# Minibinder design review: a flavin reductase family protein from Bacteroidota

Target sequence: MKEINPLELKLNIFDEIGKKGFLLASGNATNHNSMTVGWASIGYLWRKPMMFVYVRPQRYTYEFMEKNEYFSVNFFHEKYNDVLQLFGTKSGRDIDKMHPQKISPKFFENKVIFYNEAEMVFICRKVYIEDLKPENFFDKTFLKNYPLHDFHRIYYGEIETIFEP

Starting binder: GVSEERRRIIEEVLERLFDEAEDDDGGDLAEYFVNFGEETMYLFLSAVMEEFEANGLEFTDDDLAAYQELFSEMYEEFIENYKRRR

All structures and outcomes here were computed, and none was measured experimentally.

## Charged contacts and the binder's loop

The first candidate, Glu50Asp/Leu64Lys, was predicted to associate less readily than the starting design, which remained the incumbent. Asp50 kept the salt bridge to target Lys144, and Lys64 still lay against target Leu148, so the contacts did not explain the decline.

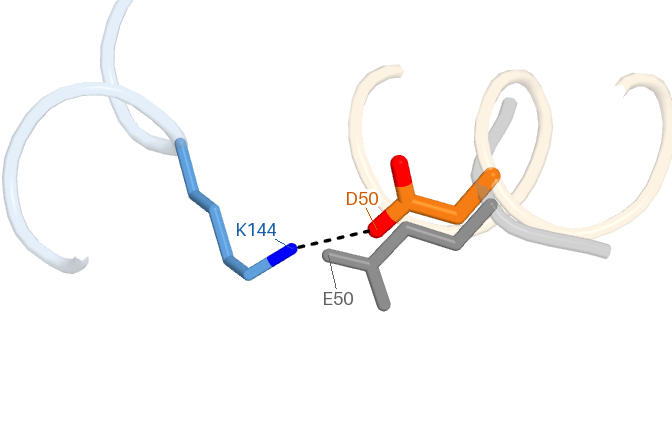
Glu50Asp beside target Lys144, with the old side chain gray, the new one orange and target residues blue. In every panel, a dashed line is a polar contact in that particular model; the text follows the consensus of the predictions, so the two can differ.

Asp28Pro/Glu38Lys/Glu76Ala bound far more weakly in the model, with no reliable placement on the target. Binder Glu38 and Glu76 had paired with target Arg59 and Lys90, respectively. Removing those acids probably hurt, though proline may also have disturbed helix 2.

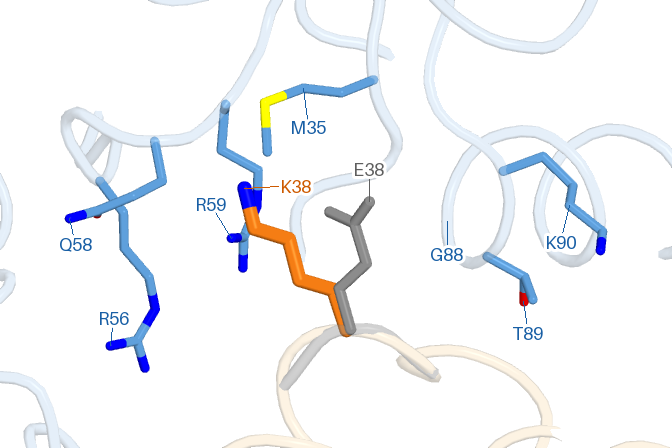
Glu38Lys overlaid on the incumbent's pose, near target Arg56, Arg59 and Gly88.

With Asp28Tyr/Phe36Asn/Ser46Ile, the predicted interaction lost much of its strength, and no convincing complex emerged. The binder gave up a loop ring that had covered target Gly21, Thr36 and Gly38, and a serine hydrogen-bonded to the backbone of target Lys144. Either loss could have mattered.

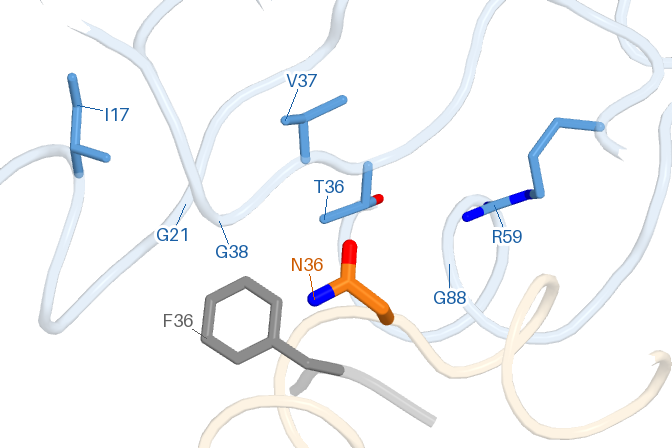
Phe36Asn near target Gly21, Thr36 and Gly38.

## Helices 2 and 3

Glu31Arg/Gly37Ala was predicted to associate more readily and became the incumbent. Alanine rested against target Thr89, which glycine had only grazed, and may have steadied helix 3. Binder Tyr32 and Tyr42 gained hydrogen bonds to target Trp39 and Asp150, respectively. These gains apparently outweighed some lost contacts and the placement of Arg31 near positive target Lys19.

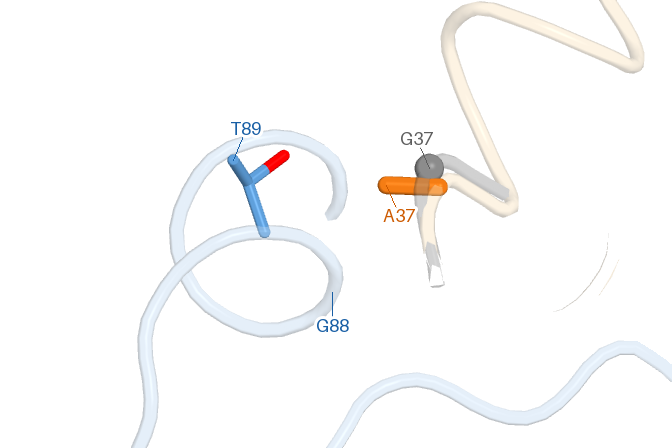
Gly37Ala beside target Gly88 and Thr89.

Against this incumbent, Val34Pro/Leu43Val was computed to bind far more weakly. Pro34 made fuller contact with target Gln85, while position 43 stayed marginal. Proline may have distorted helix 2, consistent with binder Tyr32 losing its bond to target Trp39, although other polar contacts appeared.

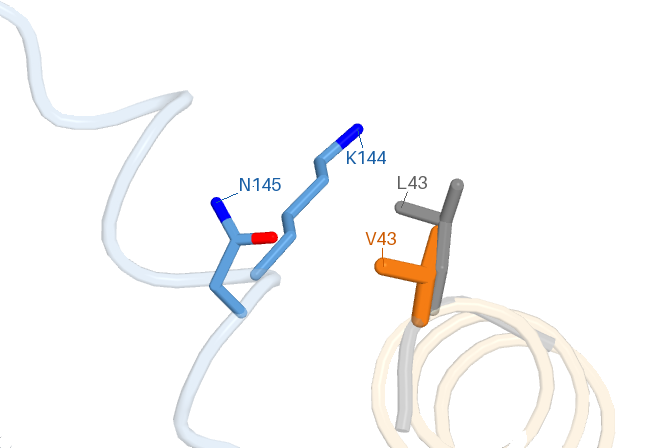
Leu43Val beside target Lys144 and Asn145.

The modelled interaction of Glu39Arg/Leu64Ser weakened sharply, leaving no dependable pose. Binder Glu39 had lain against target Trp39 and paired with target Arg56, whereas Leu64 had hardly reached the target. Repulsion between the arginines was the likelier cause.

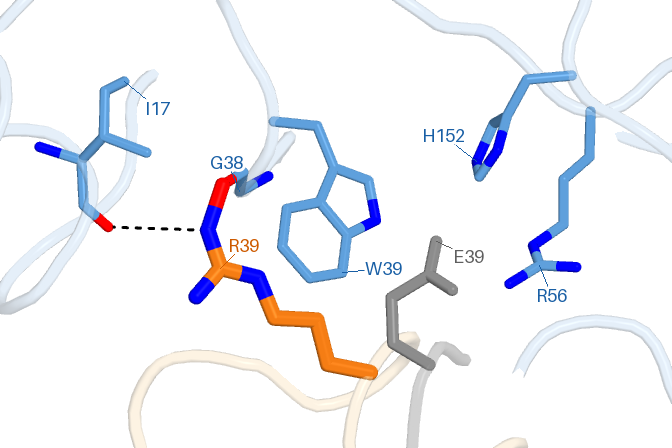
Glu39Arg near target Trp39, Arg56 and His152.

## Around target Arg56 and Pro147

Arg31Asp/Tyr42Trp was expected to associate far less readily than the incumbent. Asp31 made no lasting contact. Trp42 retained packing against target Arg56, Pro147 and Leu148 but lost tyrosine's hydrogen bond to target Asp150, suggesting that bulk could not replace that polar link.

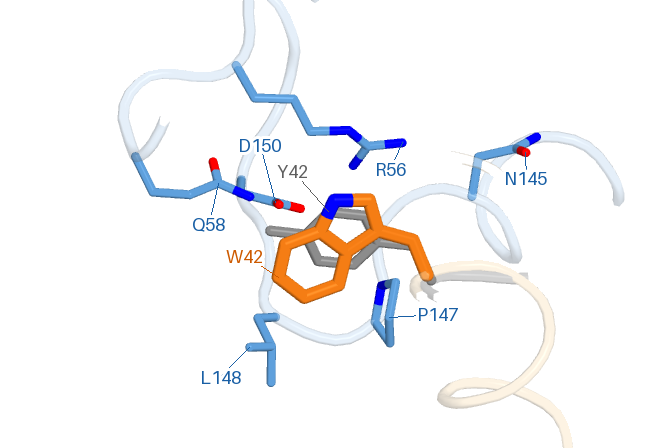
Tyr42Trp among target Arg56, Gln58, Pro147, Leu148 and Asp150.

For Leu45Ser/Ile79Tyr, predicted binding was far weaker, and the binder's placement was uncertain. Leu45 had covered target Pro147 and Leu148, a nonpolar patch probably ill suited to serine. Ile79 had only brushed target Gln85, though its bulkier replacement may have contributed.

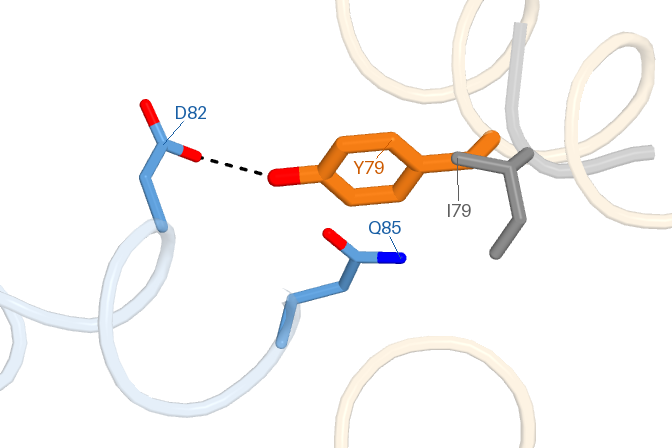
Ile79Tyr near target Asp82 and Gln85.

The computed interaction of Ala37Gly/Glu39Asp lost strength. Backbone hydrogen bonds to target Gly88 formed, but glycine surrendered the packing against target Thr89. Asp39 seemed too short to maintain glutamate's contacts with target Trp39 and Arg56, despite carrying the same charge.

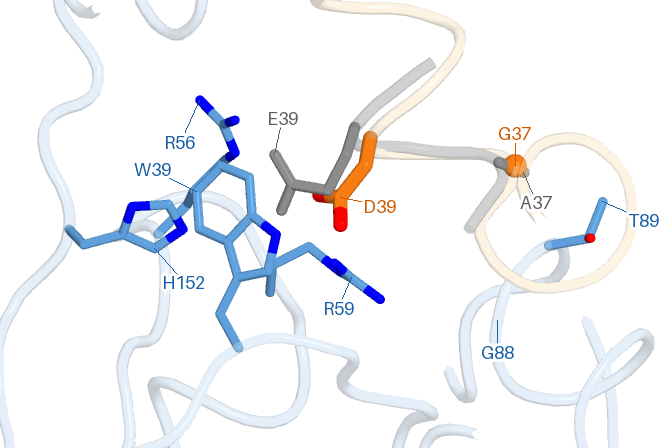
Ala37Gly/Glu39Asp near target Trp39, Arg56, Gly88 and Thr89.

Glu38Gln/Tyr42Leu/Glu50Lys associated far less readily in the model. Gln38 and Leu42 preserved much of the packing, but the salt bridges to target Arg59 and Lys144 disappeared, as did the hydrogen bond to target Asp150. Packing alone appeared insufficient.

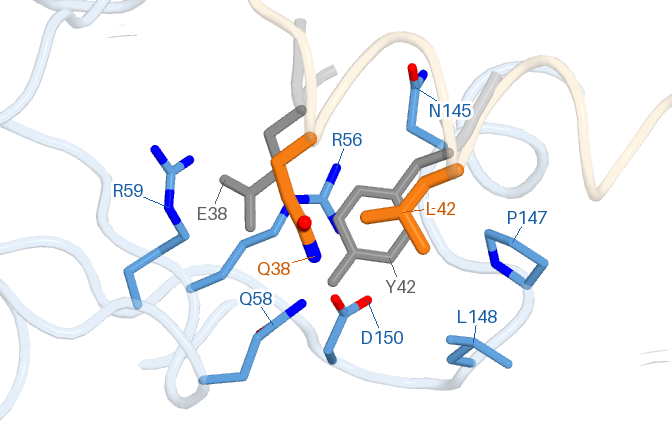
Glu38Gln/Tyr42Leu near target Arg56, Arg59, Pro147 and Asp150.

Tyr42His/Lys83Asn was predicted to bind more tightly, and both mutations were carried forward. Histidine, able to donate and accept hydrogen bonds, kept the link to target Asp150 and added one to target Arg56. Asn83 hydrogen-bonded to target Gln85, which lysine had scarcely reached. Either could have helped, as could a new salt bridge from binder Arg31 to target Glu78.

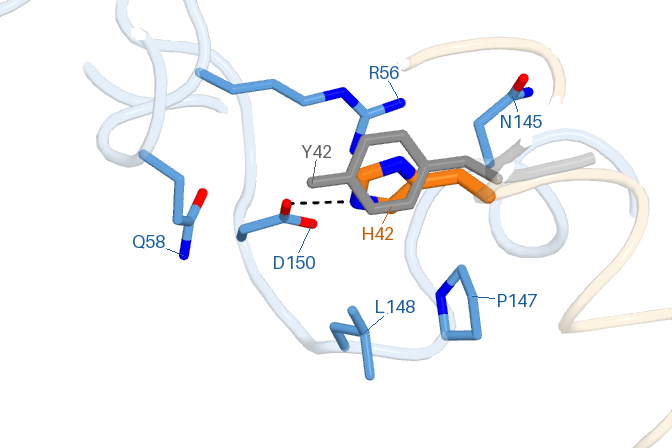
Tyr42His among target Arg56, Pro147 and Asp150.

## Around target Thr89 and Lys19

With Ala37Glu/Glu50Thr, the modelled interaction lost strength against the new incumbent. Glu37 reproduced alanine's contacts with target Gly88 and Thr89, but Thr50 let go of target Lys144. Losing that salt bridge plausibly outweighed the contacts gained elsewhere.

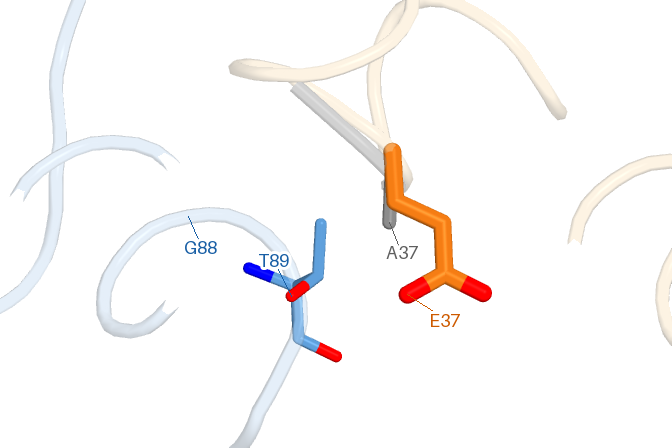
Ala37Glu beside target Gly88 and Thr89.

Asn35Met/Glu38Asp/Gln68Arg was predicted to associate more readily and took over as incumbent. Met35 traded a hydrogen bond to target Asn81 for packing against target Leu84 and Gln85. Glu38 had sat near negative target Asp150, whereas the shorter Asp38 paired with target Arg56 and Arg59. Arg68 only skimmed target Leu148, making the other mutations the likelier contributors.

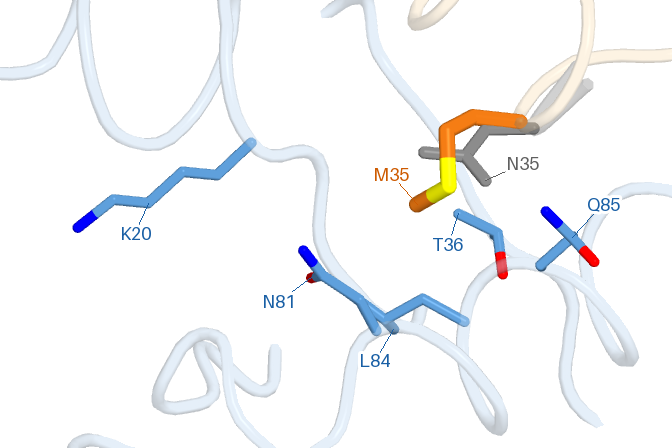
Asn35Met near target Asn81, Leu84 and Gln85.

Ala37Gly/Tyr75Leu bound more weakly in the model. Leu75 maintained contact with target Thr89, but Gly37 did not, and binder Asp38 lost its salt bridges. Glycine may have loosened the start of helix 3.

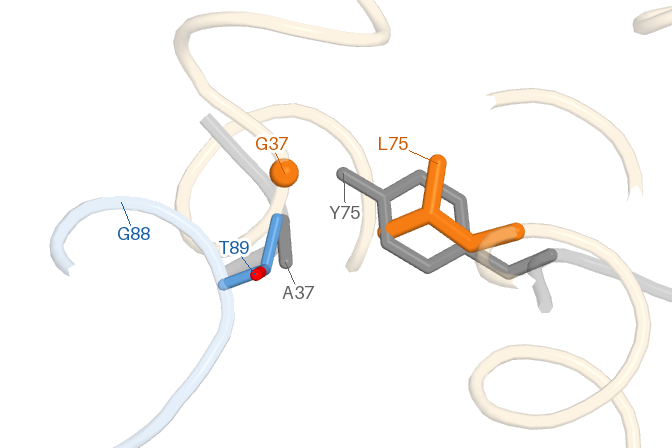
Ala37Gly/Tyr75Leu beside target Gly88 and Thr89.

The predicted interaction of Arg31Lys/Glu76Asp kept roughly the strength of the incumbent, which stayed in place. Asp76 still paired with target Lys90. Lys31 lost arginine's hydrogen bonds to the backbone of target Lys19 and Lys20, suggesting that these added little.

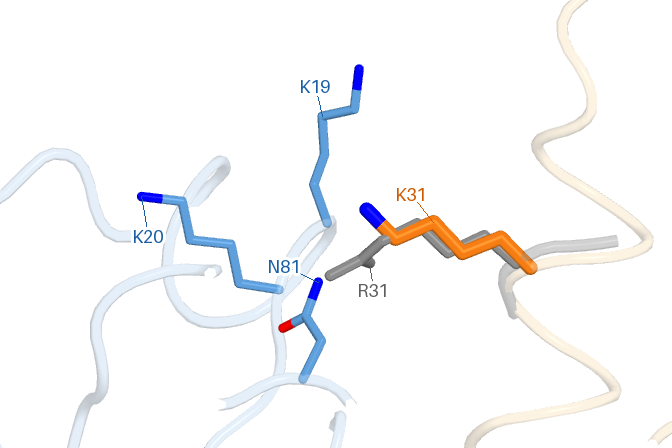
Arg31Lys near target Lys19, Lys20 and Asn81.

## The whole interface

The best design carried Glu31Arg/Asn35Met/Gly37Ala/Glu38Asp/Tyr42His/Gln68Arg/Lys83Asn. Its interface was modelled with confidence, and its predicted binding was far better than the starting design's.

Final binder: GVSEERRRIIEEVLERLFDEAEDDDGGDLARYFVMFADETMHLFLSAVMEEFEANGLEFTDDDLAAYRELFSEMYEEFIENYNRRR

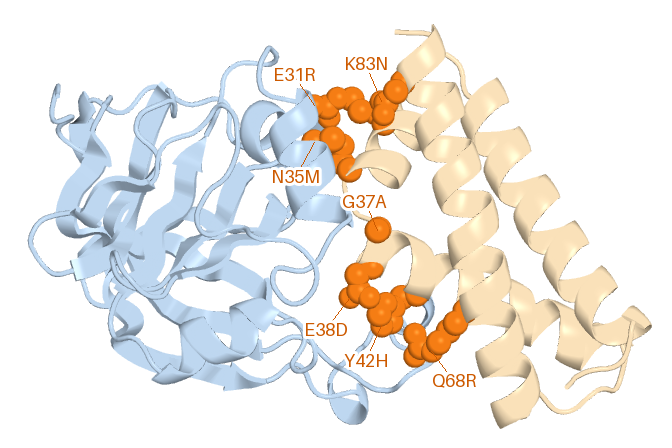
The final complex, with the target pale blue, the binder pale orange and side chains changed from the start as orange spheres.

Because mutations always came in groups, preferences at single positions remained inferences. The predictions favored acids on helix 3 facing target Arg56 and Arg59, with aspartate at binder position 38 and the longer glutamate at 39. They also favored histidine at 42, linking target Arg56 and Asp150. Farther out, they supported glutamate at 50 for target Lys144, either acid at 76 for target Lys90, and small hydrogen-bonding side chains at 46 and 83.

For packing, the favored binder offered Met35 to target Leu84, Phe36 to the surface around target Gly38, Ala37 to target Thr89, and Leu45 to target Pro147 and Leu148. The predictions disfavored binders with proline in helix 2, glycine at 37, positive charge at 38, 39 or 50, small polar residues at 36 or 45, or a side chain at 42 that lost the hydrogen bond to target Asp150.